The binder covers a surface made of strands with exposed hydrophobic side chains, bordered by acidic residues from those strands and from nearby loops and helical turns. This surface belongs to the lipoyl-binding domain of the glycine cleavage system H protein of Salmonella arizonae. The design is a 94-residue minibinder that meets it with two helices.

Target sequence: TYTVGITEHAQELLGDMVFVDLPEVGATVSAGDDCAVAESVKAASDIYAPVSGEIVAVNDALSDSPELVNSEPYADGWIFKIK

Starting binder: SNLSPEERAYDAALRAALRRQIERLARKLRRAPSPERVRRIKEKADRGINAFERFVPESLRDLRRLARRLKDELRRAQTAREALAVLDEYKREL

Backbone model:
Amino acid sequence: TYTVGITEHAQELLGDMVFVDLPEVGATVSAGDDCAVAESVKAASDIYAPVSGEIVAVNDALSDSPELVNSEPYADGWIFKIK
Amino acid sequence: SNLSPEERAYDAALRAALRRQIERLARKLRRAPSPERVRRIKEKADRGINAFERFVPESLRDLRRLARRLKDELRRAQTAREALAVLDEYKREL
Repeated sequence: TYTVGITEHAQELLGDMVFVDLPEVGATVSAGDDCAVAESVKAASDIYAPVSGEIVAVNDALSDSPELVNSEPYADGWIFKIK
Repeated sequence: SNLSPEERAYDAALRAALRRQIERLARKLRRAPSPERVRRIKEKADRGINAFERFVPESLRDLRRLARRLKDELRRAQTAREALAVLDEYKREL
């Protein structure tokens, strides 16, 4: 199971986060597919599937607290999980 | 309004971000396979728009009011068709 968040490069490009667009649990994706979007005041960043598989979890807290994507990218800022 | 050039630029950036989110929500609603999925999309949208409203500086009153009205109208929409109509209205107003 892979846990996906933003890359270090995206962290540097994004400012304050205003929206996170999450994928659907149960969706089947191919490696490289757009799965989510992190929207900041400065830019939007597509979040890609690192592997092919099924979305098994999404971080629902990001609907209320999009800032976690950038402020806690390795902890509470995870976006989705693929199995 | 008496917004500074910097405030006007920030307002425009926030409006663009909300407009893009509205477009993403509309795509999800058009693709929704069931009323249950529509309800989930609306619930997540409500939470996101509420957080956006709180994020917008109080000095940008028109945008904060617009976000609040969008949230309220989206809550009242019961179908995908009704929700899409609300989103289309607010996309034009942004």

All structures and outcomes here are computed predictions, untested by experiment.

Target V18, F19 and V41 form the hydrophobic patch, and target D21, E24, E39, D60 and D64 supply the acidic border. Below, residues belong to the binder unless marked as the target's. Each variant is built on, and compared with, the parent sequence, meaning the best design so far.

## Variant 1: R20K, K28W

In helix 1, R20 forms a salt bridge with target E39, while K28 pairs with target D21 and hydrogen bonds to the backbone of target L22. The variant ranks far worse and is dropped. K20 keeps its salt bridge, but W28 exchanges its former partners for target E24. Losing a positive charge beside target D21 is a plausible cause, although neither edit is tested alone.

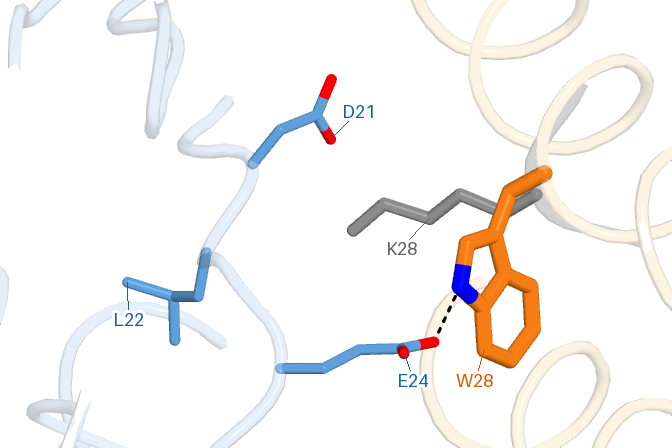
K28W near target D21, L22 and E24, with the old side chain gray, the new one orange and target residues blue. In every panel, a dashed line is a polar contact in that particular model; the description keeps to bonds found in a majority of the models.

## Variant 2: A13Y, R47H

A13 in helix 1 only grazes target V41. R47 in helix 2 forms salt bridges with target D60 and D64, hydrogen bonds to the former's backbone and lies against target S63. Together the edits are predicted to be very harmful, and the parent sequence stays. The binder cannot be placed reliably, so its new contacts are unknown. Histidine, shorter and mostly neutral, may be a poor substitute among these acids.

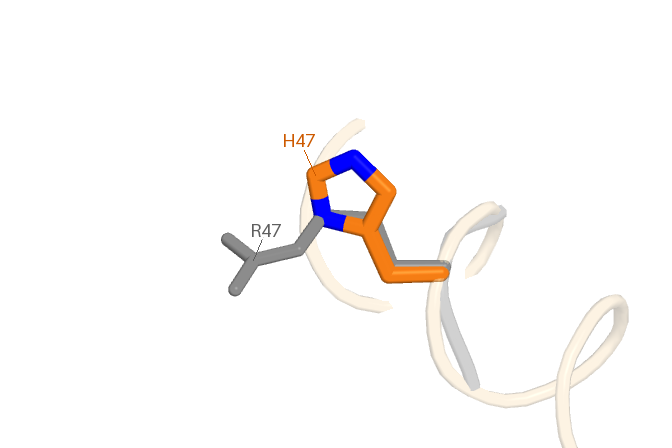
R47H, with the old binder overlaid on the new pose and no target residue near enough to draw.

## Variant 3: R24A, K44L, R47H, F55Y

R24 in helix 1 rests against target D21 and V37 and pairs with target E39. In helix 2, K44 skims target D60 and S63, R47 bridges target D60 and D64, and F55 covers target D16, V18 and V41. This set ranks far worse and is discarded. No dependable pose emerges, but removing so much positive charge probably spoils the match to an acidic surface.

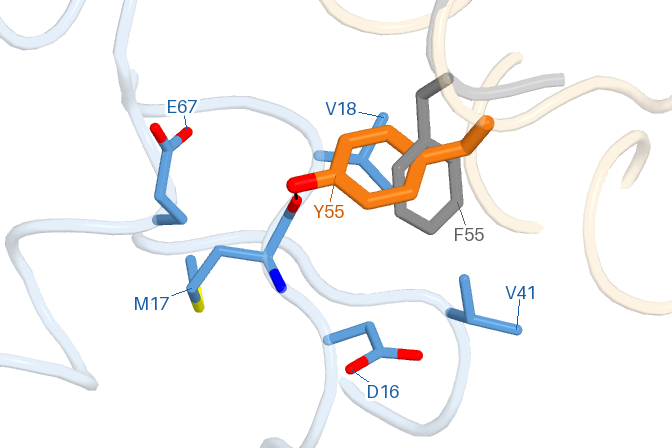
F55Y with target D16, M17, V18, V41 and E67.

## Variant 4: A13T, R37N, R47H, G48N

R37, early in helix 2, pairs with target E24, as R47 does with target D60 and D64. A13 lightly touches target V41, and G48 target F19 and S63. The prediction is again much worse, with no trustworthy placement, and nothing is kept. R47H is common to variants 2 to 4, which makes it a suspect, though it always has company.

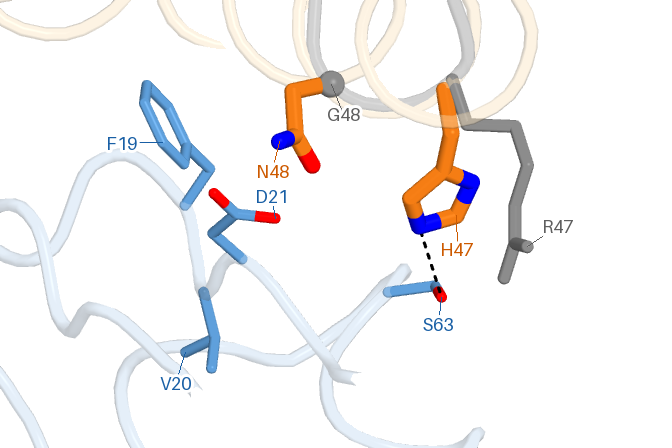
R47H and G48N near target F19, V20, D21 and S63, with the old binder superimposed on the new pose.

## Variant 5: Q21Y, K44E, F55M, S59P

Q21 in helix 1 lies on target F19, K44 is marginal to the interface, and F55 spans target D16, V18 and V41. S59, in a loop, has no steady partner. The variant ranks worse, leaving the parent sequence in place. Y21 reaches target F19 and D21, but M55 retains only target V18, and E44 brings a negative charge close to target D21. Repulsion and reduced hydrophobic cover could both contribute.

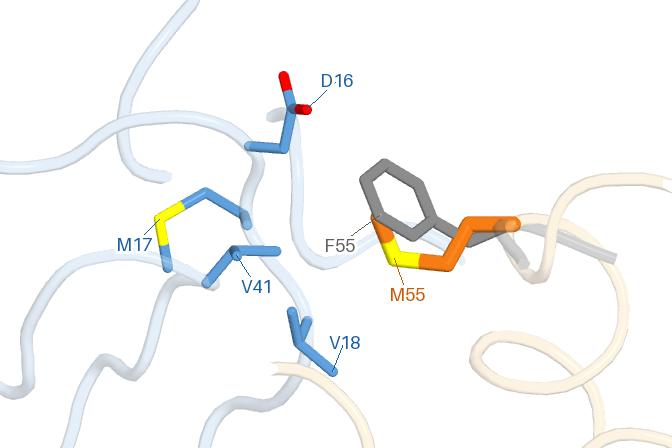
F55M beside target D16, M17, V18 and V41.

## Variant 6: A17I, R37Y

A17 in helix 1 sits against target E39, and R37 has its salt bridge with target E24. The pair is predicted to be harmless, ranking about level, and is not adopted. I17 reaches target V18 and F19, whereas Y37 only brushes target E24 and V25. Better hydrophobic packing may offset the lost charge pair, or both changes may matter little here.

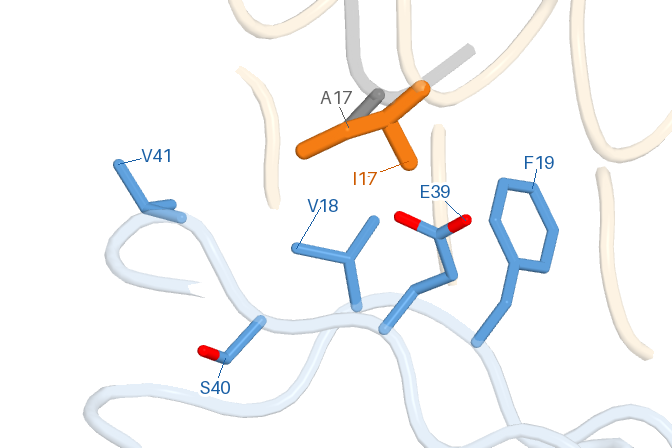
A17I among target V18, F19, E39, S40 and V41.

## Variant 7: A17I, Q21Y

A17 and Q21, one helical turn apart, touch target E39 and F19 respectively. Changing both is predicted to be harmful, so the parent sequence stands. I17 contacts target V18, F19, E39 and V41, and Y21 contacts target F19 and D21. R47 loses its salt bridge with target D60, but that also happens without penalty in variant 6. The contacts do not explain this result.

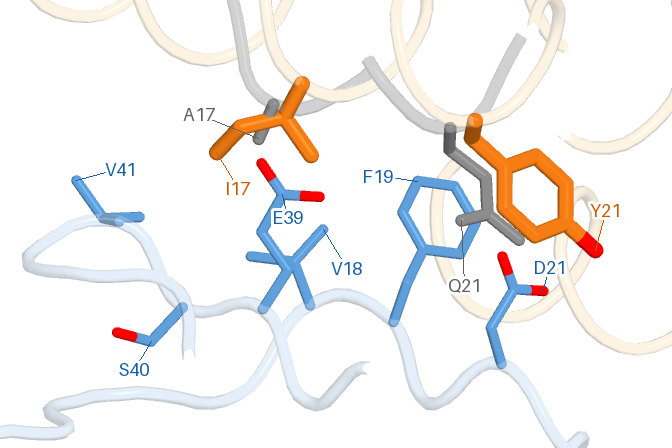
A17I and Q21Y with target V18, F19, D21, E39, S40 and V41.

## Variant 8: Q21W, R40K, K44N, F52K

Q21 meets target F19, and F52 in helix 2 meets target V18 and F19. R40 has only glancing contact with target E24, as K44 has with target D60 and S63. The variant ranks far worse and is set aside, its pose uncertain. F52K is a likely contributor, since it puts a charge where an aromatic ring covers the hydrophobic patch.

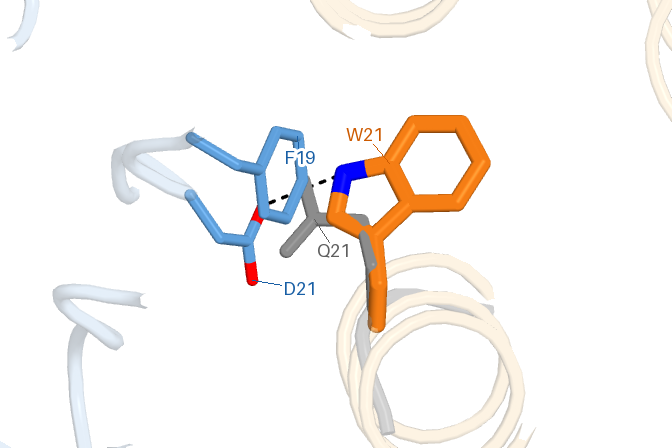
Q21W near target F19 and D21, with the old binder laid over the new pose.

## Variant 9: A17K, R20Q, R24H, R47Y

A17, R20 and R24 all contact target E39, the arginines through salt bridges, while R47 engages target D60, S63 and D64. These edits are predicted to be very harmful and are not retained. Without a reliable pose the reason is tentative: the new lysine probably cannot replace the arginines removed from the acidic border.

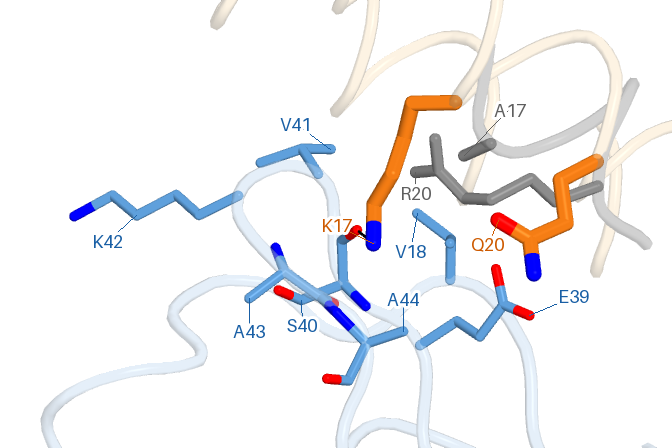
A17K and R20Q facing target V18 and the stretch from E39 to A44.

## Variant 10: E6A, I49L

Neither E6 in helix 1 nor I49 in helix 2 touches the target consistently. The ranking is essentially unchanged, and the parent sequence is kept. A6 and L49 also stay out of the interface, which likely explains why they are tolerated.

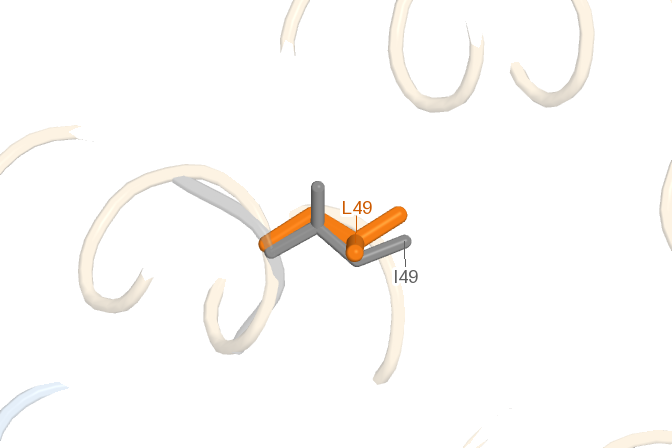
I49L, with no target residue close enough to show.

## Variant 11: L18F, R47Y, G48S, F52L

L18 in helix 1 rests on target F19, and F52 on target V18 and F19. G48 skims target F19 and S63, and R47 pairs with target D60 and D64. The combination is predicted to be harmless but brings no gain, so it is not carried forward.

The pose shifts. F18 has no steady contact, L52 keeps the old ring's partners, and both S48 and Y47 lie against target F19. Y47 also touches target S63 and hydrogen bonds to the backbone of target V20. These contacts may compensate for the lost salt bridges, so R47 appears replaceable in some settings.

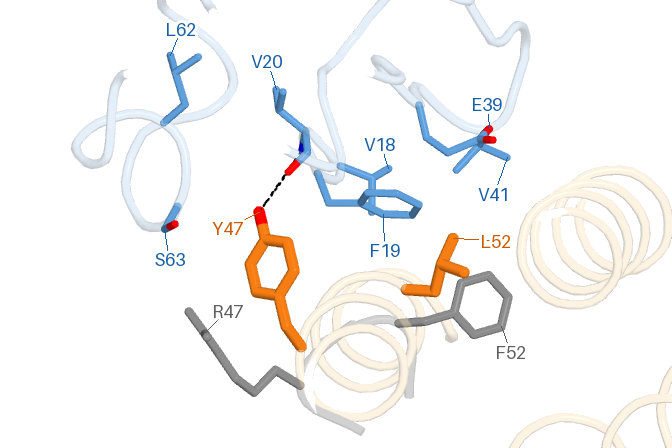
R47Y and F52L near target V18, F19, V20 and S63, with the old binder overlaid on the new pose.

## Variant 12: A17F, R37K

A17 touches target E39, and R37 pairs with target E24. This variant ranks far worse and is dropped. K37 preserves the salt bridge, and F17 spreads over target M17, F19, E39, S40 and V41. However, the binder moves, separating Y10 from target V41, L18 from target F19 and R24 from target V37. The ring may be too bulky here, gaining contacts at its neighbors' expense.

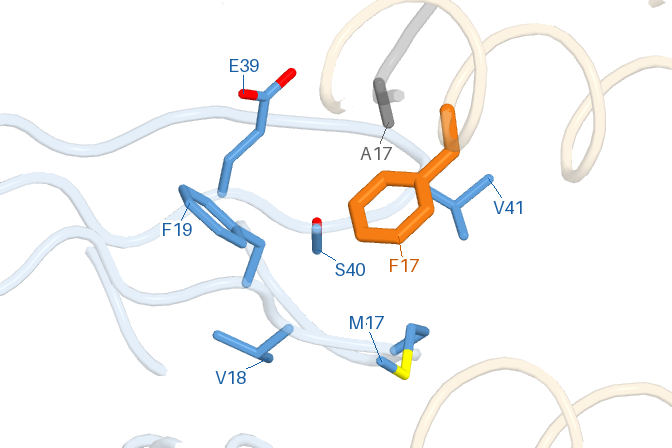
A17F among target M17, V18, F19, E39, S40 and V41.

## Variant 13: Q21Y, K44Q

Q21 lies against target F19, and K44 scarcely reaches target D60 and S63. The variant ranks slightly better and becomes the parent sequence. Y21 stays on target F19, Q44 remains peripheral, and R24 gains a salt bridge with target D21 as R47 loses its own with target D60. Aromatic packing may help, but Q21Y also appears in variants 5 and 7, so any benefit seems to depend on the accompanying edits.

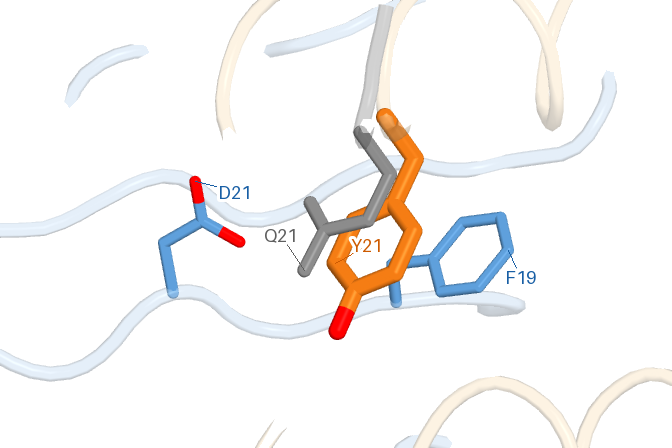
Q21Y beside target F19 and D21.

## Variant 14: G48S, A51S

In helix 2, G48 makes faint contact with target F19 and S63, and A51 sits against target D64. The two serines are predicted to be slightly helpful, and both join the parent sequence. S48 now rests on target F19, while S51 keeps its contact with target D64 and hydrogen bonds to that residue's backbone. Serine probably suits this close approach because it adds a hydroxyl with little bulk.

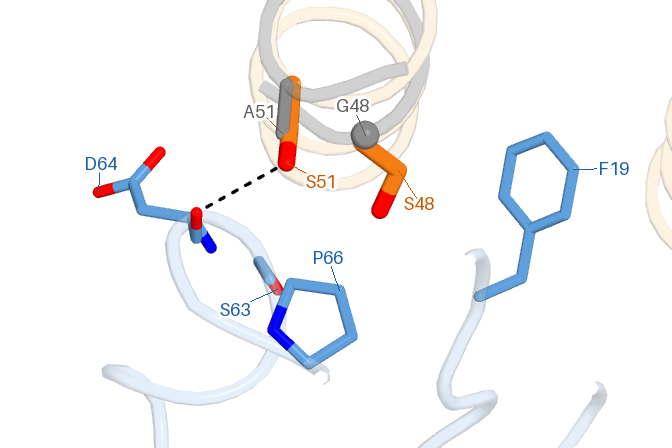
A51S and G48S with target F19, S63, D64 and P66.

## Variant 15: A13I, A17I, P33K, R37Y

In the current parent sequence, A13 grazes target V41, and A17 only brushes target V18, F19, E39 and S40. P33 lies in a loop without a steady partner, and R37 pairs with target E24. The variant ranks better, and all four edits are kept.

I17 settles against target V18, F19 and E39, and Y37 against target E24. I13 remains marginal, and K33 has no regular contact. Y21 now reaches target D21, and S48 hydrogen bonds to the backbone of target S63. Fuller packing by I17 is a plausible reason, but A17I brings no gain in variants 6 and 7, so the credit belongs to the combination in this background.

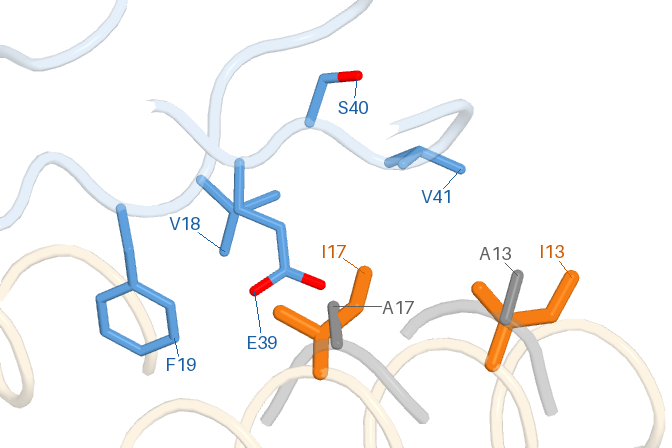
A17I and A13I near target V18, F19, E39, S40 and V41.

## What the predictions favor

The best design is variant 15, which ranks far better than the start and has a confidently predicted interface. It carries A13I, A17I, Q21Y, P33K, R37Y, K44Q, G48S and A51S.

Final binder: SNLSPEERAYDAILRAILRRYIERLARKLRRAKSPEYVRRIKEQADRSINSFERFVPESLRDLRRLARRLKDELRRAQTAREALAVLDEYKREL

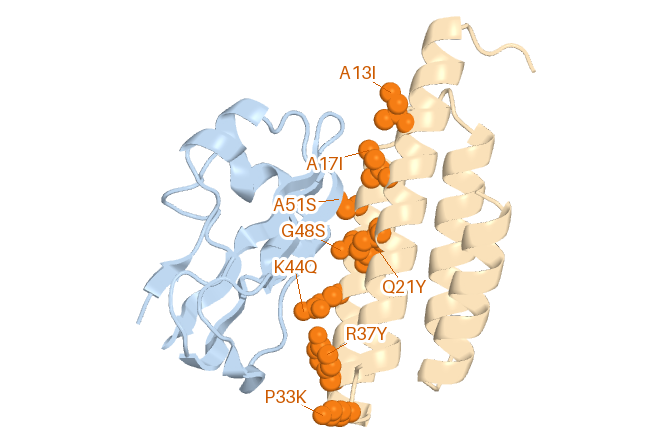
The final complex, with the target pale blue, the binder pale orange and side chains that differ from the start as orange spheres.

The predictions favor hydrophobic cover over target V18, F19 and V41, supplied by Y10, I17, L18 and Y21 from helix 1 and by F52 and F55 from helix 2. Position 17 accommodates a branched aliphatic side chain given suitable neighbors, and small polar residues suit positions 48 and 51, beside target S63 and D64.

Around this center, they favor long, positively charged side chains: R20 and R24 for target E39, R24 also for target D21, K28 at the backbone of target L22, and R40 and R47 near target D60. Position 37 can do without its charge.

Because edits always come in groups, the cautions are inferences. The predictions argue against removing several positive charges together, and against tryptophan at 28, histidine at 47, an acid at 44, a charge at 52 and a bulky ring at 17.